The starting design is a nanobody against a group-specific protein from the Bacillus cereus group.

Target sequence: MTKRMQGTQVIVEGKPSHIRYLPQDDTYEFALEFYHSSWQTVYVNQIPVSIHAWVLLLPKQWEALMKQIEKSGDTLEHANELTIKGWRIKHISATKVIFVPSDIVYHAAQKI

Starting nanobody: QVQLQESGGGLVQPGGSLRLSCAASGFTFSKSDMYWVRQAPEKGLEWVSTILTGDDDTYYKDSVKGRFTVSRDNAKNTLYLQMNSLKPEDAAQYYCATFLIRGTRPTKYRGQGTQVTVSS

The two are predicted to dock like this:
């Protein structure tokens, strides 16, 4: 029994650079892609890193995110920032991490 | 206003080749991932190939790997599928498709399709 909590934690903050449809995958229909940039920060074990992140969403996670965006009055096309955490790593290298989230928070656009 | 129009289908012998084209308009083609899907009679829609925007990474269904090549020309807003070594099981209506986020939910778009027939 391998514990998912052993190993690498990934945190992503910001707006996704792309939303990708994954017809080739039977489990994850959509992925959120984040590039390292001034709009996105990727952390691996609480250390900011200059790598890309792909966040693979289960159907229930995708629907929950869509509902959060809709409830805020925003649209997916003009969605605001996300905070995403997870430790289920599918791939990690010097340039990219691909993971399944455990927690997704949508931050509605507001002031400032 | 999204329009996808496939062309280049036809009748070929087993082992033959065809090149499909898909003319795109009504969206920013160069920023969109593009897909080829197909449907044989009395069968469901089947994914064939993906080409991502950016690095133009490509993905293929296992049964077509090494025989089919997807490519794109962003200056012409055109997607291509080169199909070599065609087999009877490749006979289908072929569609190009894209996925766009306009408004609140993602929407999948596909064209009318072009027929590929492989006579044995």
């Amino acid at each position: 029994m391998t514990k998912r909590m052993q190993g690498t934690q990934v945190i992503v903050e910001g707006k996704p650079s792309h939303i990708r449809y994954l017809p080739q995958d039977d489990t994850y229909e959509f992925a959120l892609e984040f590039y390292h940039s001034s709009w996105q920060t990727v952390y691996v074990n609480q250390i900011p890193v200059s790598i890309h992140a792909w966040v693979l969403l289960l159907p229930k996670q995708w629907e929950a995110l869509m509902k959060q965006i809709e409830k805020s009055g925003d649209t997916l096309e003009h969605a605001n920032e996300l905070t995403i955490k997870g430790w289920r790593i599918k791939h990690i290298s010097a340039t990219k991490v691909i993971f399944v989230p455990s927690d997704i928070v949508y931050h509605a656009a507001q002031k400032i | 206003q999204v329009q996808l129009q496939e062309s280049g289908g036809g009748l070929v012998q087993p082992g033959g080749s065809l090149r499909l084209s898909c003319a795109a308009s009504g969206f920013t083609f160069s920023k969109s991932d593009m897909y080829w899907v197909r449907q044989a009679p009395e069968k469901g829609l089947e994914w064939v190939s993906t080409i991502l925007t950016g690095d133009d990474d490509t993905y293929y269904k296992d049964s077509v790997k090494g025989r089919f090549t997807v490519s794109r020309d962003n200056a012409k807003n055109t997607l291509y599928l080169q199909m070599n070594s065609l087999k009877p099981e490749d006979a289908a209506q072929y569609y190009c498709a894209t996925f766009l986020i306009r408004g609140t939910r993602p929407t999948k778009y596909r064209g009318q399709g072009t027929q590929v027939t492989v006579s044995s």

All the structures and binding outcomes here are computed, and none has been measured. Residues are numbered sequentially along each chain, not by an antibody scheme.

The binder's CDR1, CDR2 and framework Trp47 sit against the target's Arg20 to Gln24 stretch. CDR3 covers a hydrophobic patch formed by target Ile19, Phe30, Trp62 and Leu76, and reaches the helix carrying Met66 and Glu70. This design is our first running best.

## Variant 1: G103S/P106E

In CDR3, Gly103 hydrogen-bonds to the backbone of target Leu76 and Glu77, while Pro106 rests on target Phe30, Trp62 and Leu76. According to the prediction, the G103S/P106E variant binds about as well as the running best, which stays.

Ser103 keeps the backbone pairing. Glu106 hydrogen-bonds to target Trp62 but sits near the negative Glu63, so gain and cost may cancel.

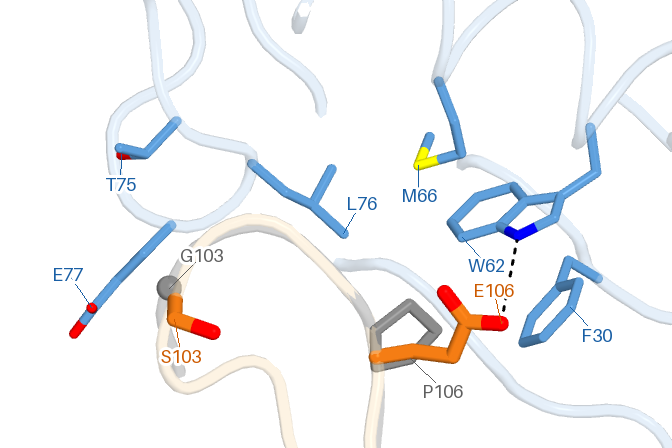
G103S/P106E near target Phe30, Trp62, Leu76 and Glu77, with old side chains gray, new ones orange and target residues blue. Each close-up shows one of several predicted models, with close polar atoms joined by dashes; the discussion ignores those that don't recur across predictions.

## Variant 2: Y35F/I101Y

CDR1's Tyr35 touches target Tyr21 and Pro23 and hydrogen-bonds to the Tyr21 backbone. CDR3's Ile101 meets target Ile19, Leu76 and Glu77. With Y35F/I101Y, the binder's predicted hold tightens, making this the running best.

Phe35 loses its hydrogen bond, but Tyr101 gains one to the target's Ile19 backbone and takes over from binder Gly103 in pairing with the target's Glu77 backbone. Those bonds may help, though neither mutation is tested alone.

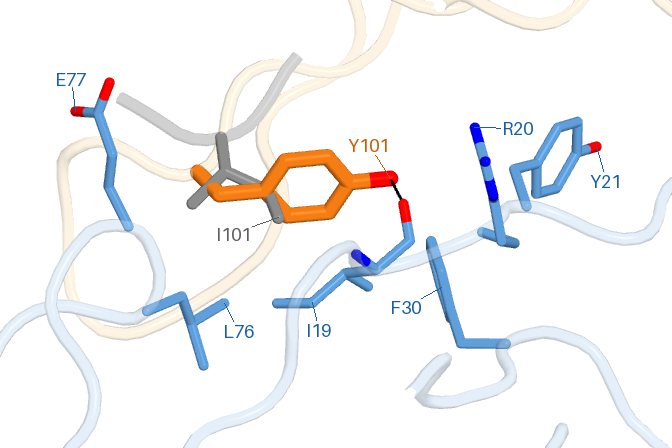
I101Y beside target Ile19, Leu76 and Glu77.

## Variant 3: F99Y/G103D

CDR3's Phe99 lies against target Tyr21 and Phe30, and Gly103 bonds to the target's Leu76 backbone. Here's the takeaway for F99Y/G103D: predicted binding holds roughly steady, and neither mutation is kept.

Both replacements preserve those contacts, suggesting room for a hydroxyl at 99 and a small side chain at 103.

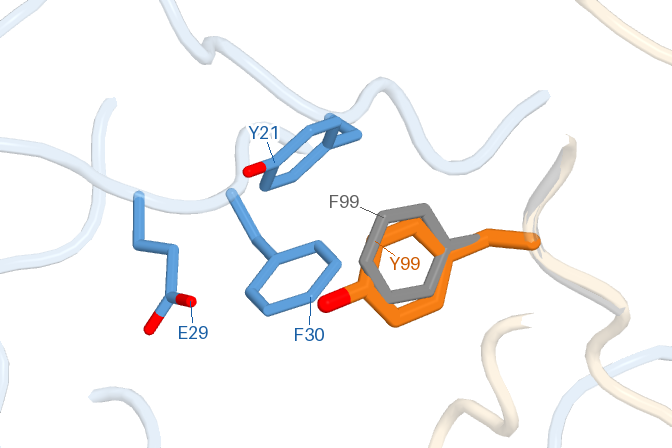
F99Y beside target Tyr21, Glu29 and Phe30.

## Variant 4: F35Y/P106S

Binder Phe35 contacts target Tyr21 and Pro23, while Pro106 nestles among target Phe30, Trp62 and Leu76. F35Y/P106S is predicted to weaken binding.

Tyr35 regains its hydrogen bond, but Ser106 only grazes the patch. A small polar side chain is probably a poor substitute for proline's rigid, nonpolar ring.

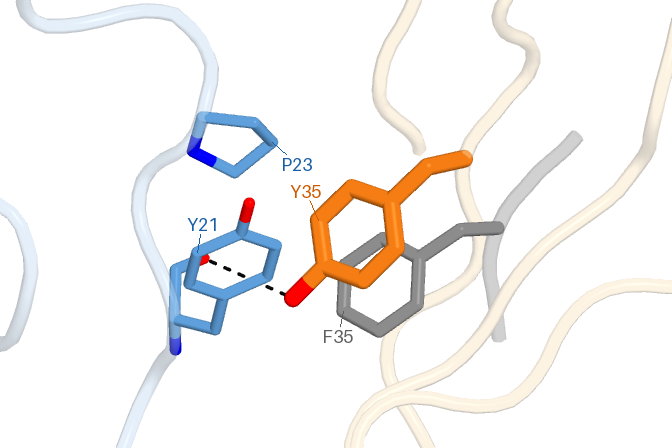
F35Y beside target Tyr21 and Pro23.

## Variant 5: F35W/F99H

Binder Phe35 and Phe99 both touch target Tyr21, and reach Pro23 and Phe30 respectively. Predicted binding after F35W/F99H: sharply reduced.

The binder cannot be placed reliably, so there are no contacts to read. Tryptophan may crowd the site, and histidine may be too polar for its aromatic neighbours.

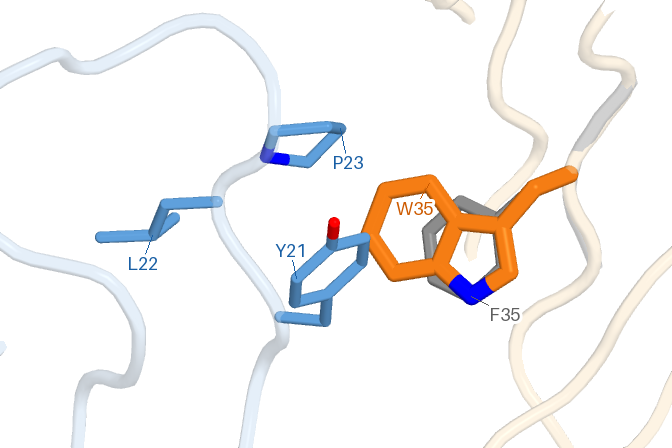
F35W laid onto the earlier design's pose, near target Tyr21, Leu22 and Pro23.

## Variant 6: D33E/T53Y

CDR1's Asp33 forms a salt bridge with target Arg20, and CDR2's Thr53 brushes target His18 and Arg20. According to the prediction, the D33E/T53Y variant binds far worse than the running best.

No dependable pose emerges. Since glutamate keeps the charge, its extra length or the tyrosine's bulk could be responsible.

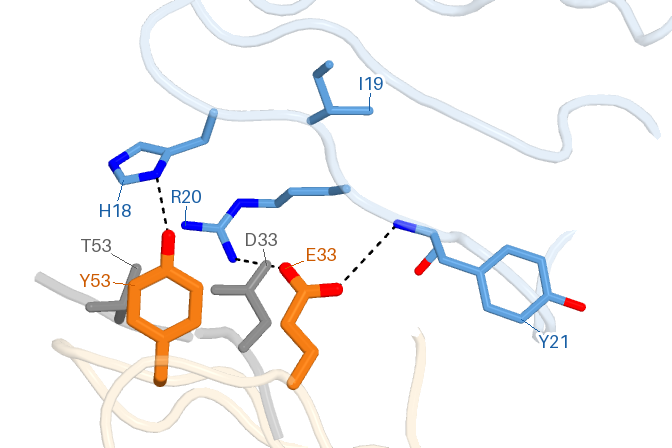
D33E/T53Y near target His18 and Arg20.

## Variant 7: Y101L/T104W

Binder Tyr101 leans on target Ile19 and Leu76 and bonds to the Ile19 and Glu77 backbones. CDR3's Thr104 touches target Glu70. With Y101L/T104W, the modelled hold loosens.

The pose shifts, and Trp104 settles among target residues including Pro16, Ile69 and Leu82. Leu101 retains only the contact with target Ile19, and binder Leu52 leaves target Trp54. The new hydrophobic contacts apparently fail to repay those losses.

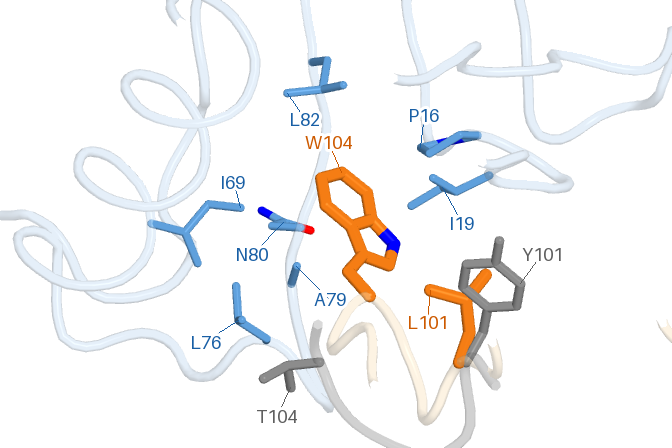
Y101L/T104W near target Pro16, Ile19, Ile69 and Leu76, with the old binder laid onto the new pose.

## Variant 8: T53S/Y101F

Binder Thr53 skims target His18 and Arg20, while Tyr101 offers its hydroxyl to the target's Ile19 backbone. The takeaway for T53S/Y101F: predicted binding deteriorates.

Ser53 stays peripheral. Phe101 fits against target Ile19, Phe30, Trp62 and Leu76 but loses the tyrosine's hydrogen bonds, which is the likelier cost.

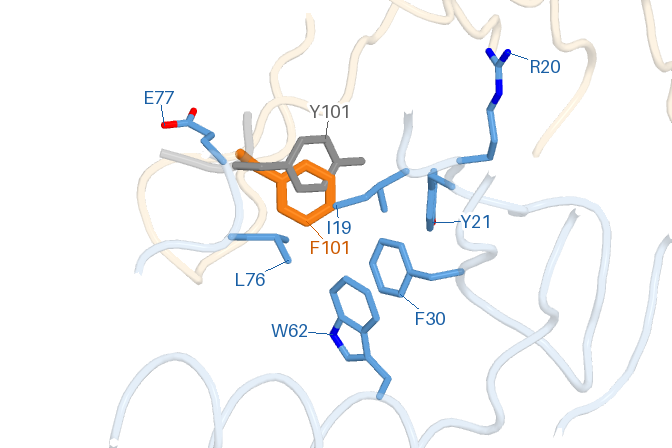
Y101F among target Ile19, Phe30, Trp62 and Leu76.

## Variant 9: Y101M/T104Y

Binder Tyr101 links the target's Ile19 strand to its Leu76 loop, and Thr104 meets target Glu70. Y101M/T104Y weakens computed binding.

Tyr104 adds contact with target Thr75. Met101 still touches target Ile19 and Leu76 but makes no hydrogen bonds, so a flexible nonpolar chain seems insufficient here.

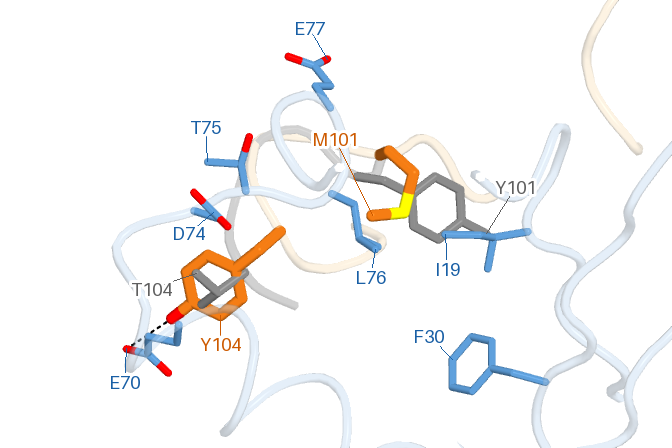
Y101M/T104Y near target Ile19, Glu70, Thr75 and Leu76.

## Variant 10: F35Y/Y101M

Binder Phe35 rests on target Tyr21 and Pro23, and Tyr101 on target Ile19 and Leu76. Expected binding after F35Y/Y101M: reduced.

Tyr35 bonds to the target's Tyr21 backbone again. Met101 touches target Ile19 and Trp62, but CDR3 loses its backbone pairing with target Leu76 and Glu77, which may outweigh that gain.

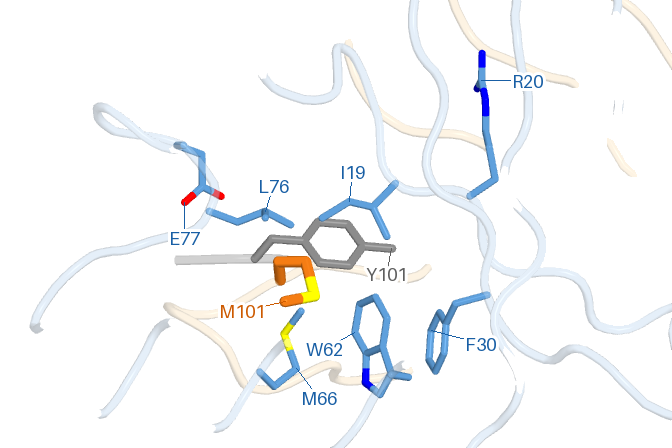
Y101M near target Ile19, Trp62 and Leu76.

## Variant 11: D33H/R105D

Binder Asp33 pairs with target Arg20, while CDR3's Arg105 pairs with target Glu63 and lies along Met66. The prediction has D33H/R105D binding far worse than the running best.

The pose is too uncertain to interpret. Plausibly, histidine forfeits a salt bridge while aspartate brings negative charge toward an acidic helix.

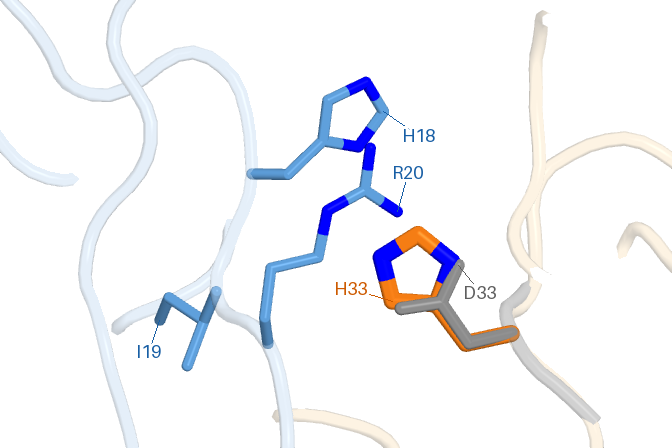
D33H laid onto the earlier design's pose, near target His18, Ile19 and Arg20.

## Variant 12: G54P/F99V

CDR2's Gly54 has no consistent partner, and binder Phe99 touches target Tyr21 and Phe30. With G54P/F99V, the predicted hold tightens, and this becomes the running best.

Pro54 brushes the target's His18 and Tyr35, and Val99 keeps only target Tyr21. The backbone of binder Thr53 now bonds to target Arg20, and binder Thr104 reaches target Met66 and Ile69. Proline may steady CDR2 while valine lets CDR3 resettle. Binder Tyr101 loses its hydrogen bonds, so they are unlikely to be its whole value.

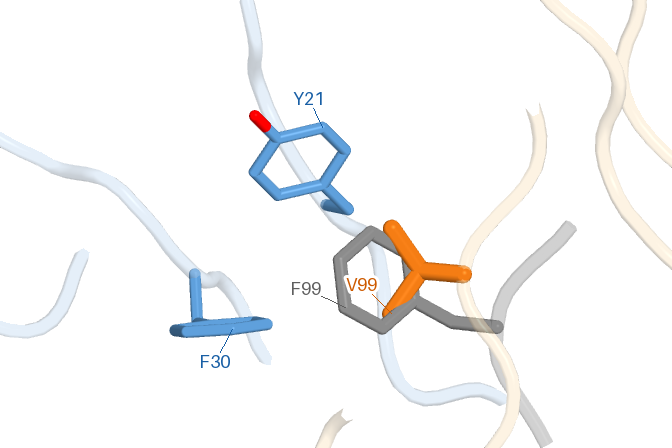
F99V beside target Tyr21 and Phe30.

## Variant 13: D33Q/T104G

Binder Asp33 holds the salt bridge to target Arg20. Binder Thr104 now touches target Met66, Ile69 and Leu76 and hydrogen-bonds to Glu70. Here's the takeaway for D33Q/T104G: modelled binding deteriorates.

Neutral Gln33 turns to the target's Tyr21 backbone, and Gly104 makes only faint contact. Losing either the charge pair or the packing could explain the drop.

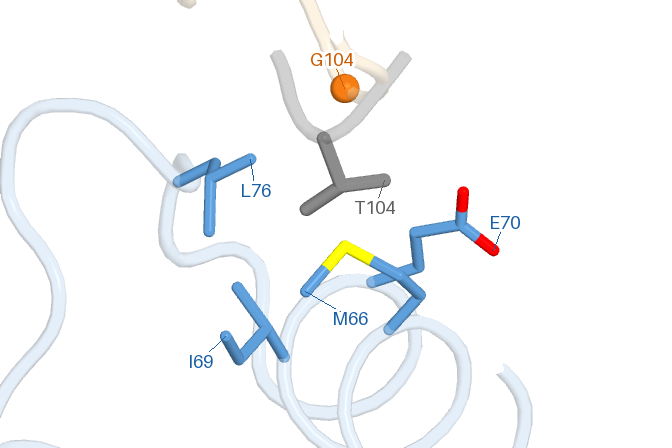
T104G near target Met66, Ile69, Glu70 and Leu76.

## Variant 14: F35M/Y101I

Binder Phe35 meets target Tyr21 and Pro23, while Tyr101 now covers target Ile19, Phe30 and Leu76. F35M/Y101I is expected to weaken binding.

Met35 keeps the same partners, but Ile101 misses target Phe30, and binder Pro106 slips off target Trp62. Aromatic rings may fill these surfaces better.

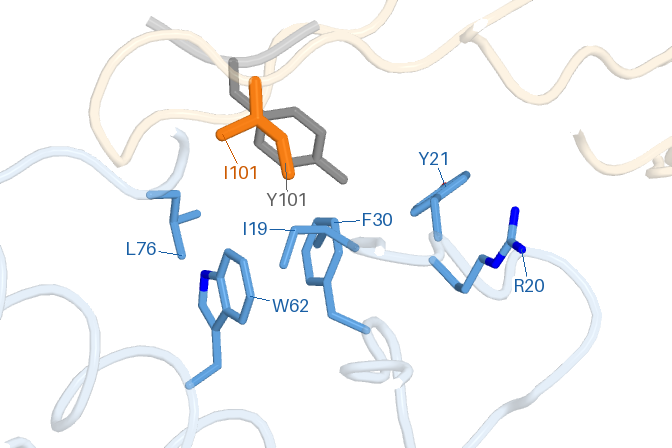
Y101I near target Ile19, Phe30 and Leu76.

## Variant 15: F35Y/R105Y

Binder Phe35 sits on target Tyr21 and Pro23, and Arg105 now forms its salt bridge with target Glu70. Predicted binding after F35Y/R105Y: improved, giving a new running best.

Tyr35 restores the bond to the target's Tyr21 backbone. Tyr105 lies against target Met66 and Glu70 and hydrogen-bonds to the latter, which seems to suit this partly greasy, partly acidic helix. F35Y also appears in weaker variants, so its own contribution is unclear.

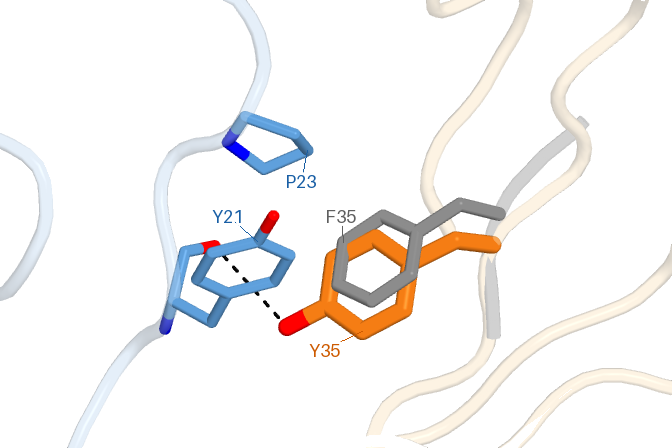
F35Y against target Tyr21 and Pro23.

## Variant 16: D33Q/L52D

Binder Asp33 pairs with target Arg20, and CDR2's Leu52 presses against target Arg20 and Trp54. According to the prediction, the D33Q/L52D variant binds far worse than the running best.

Asp52 takes over the salt bridge but abandons target Trp54. Gln33 bonds to the target's Tyr21 backbone, while binder Tyr35 loses that bond and its contact with target Pro23. Moving the charge appears to cost the fit around it.

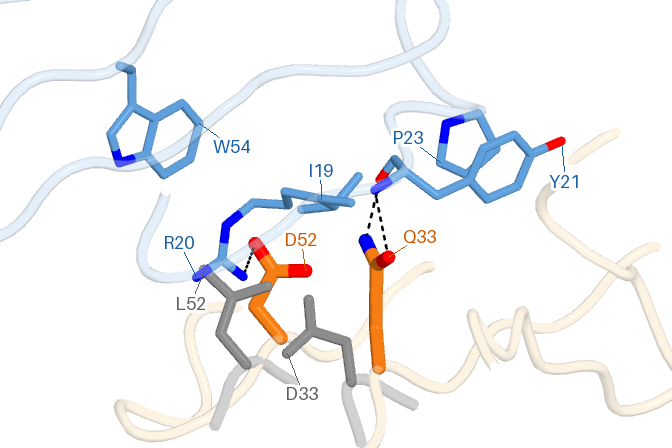
D33Q/L52D near target Arg20, Tyr21, Pro23 and Trp54.

## What this target wants

The best design overall is variant 15, which differs from the start by G54P/F99V/I101Y/R105Y. It is predicted to bind far better than the start, with a confidently modelled interface.

Final sequence: QVQLQESGGGLVQPGGSLRLSCAASGFTFSKSDMYWVRQAPEKGLEWVSTILTPDDDTYYKDSVKGRFTVSRDNAKNTLYLQMNSLKPEDAAQYYCATVLYRGTYPTKYRGQGTQVTVSS

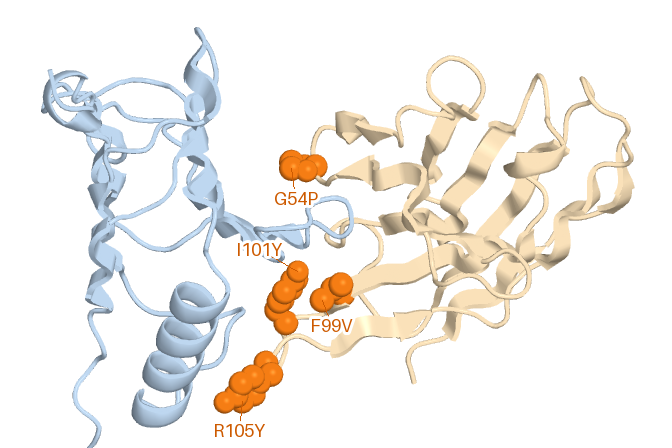
The final complex, with the target pale blue, the binder pale orange and side chains that differ from the start as orange spheres.

Because the mutations come in pairs, preferences at single positions remain inferences. Around target Arg20 and Tyr21, the predictions favor a binder with aspartate at 33, tyrosine or phenylalanine at 35, and hydrophobic Leu52, along with the Pro54 and Val99 combination. Binder Trp47 and Lys108, never varied, add packing at target Pro23 and a salt bridge to target Glu29.

Over the hydrophobic patch, the predictions favor the rings of binder Tyr101 and Pro106, with the backbone at 103 bonded to target Leu76. Against the helix, they favor compact Thr104 and a tyrosine at 105 that can both pack and hydrogen-bond.

They disfavor replacing binder Asp33 or Tyr101, putting acids at 52 or 105, and shrinking 106 to serine. The F35W/F99H pair and bulky rings at 53 or 104 also come with weaker predicted binding.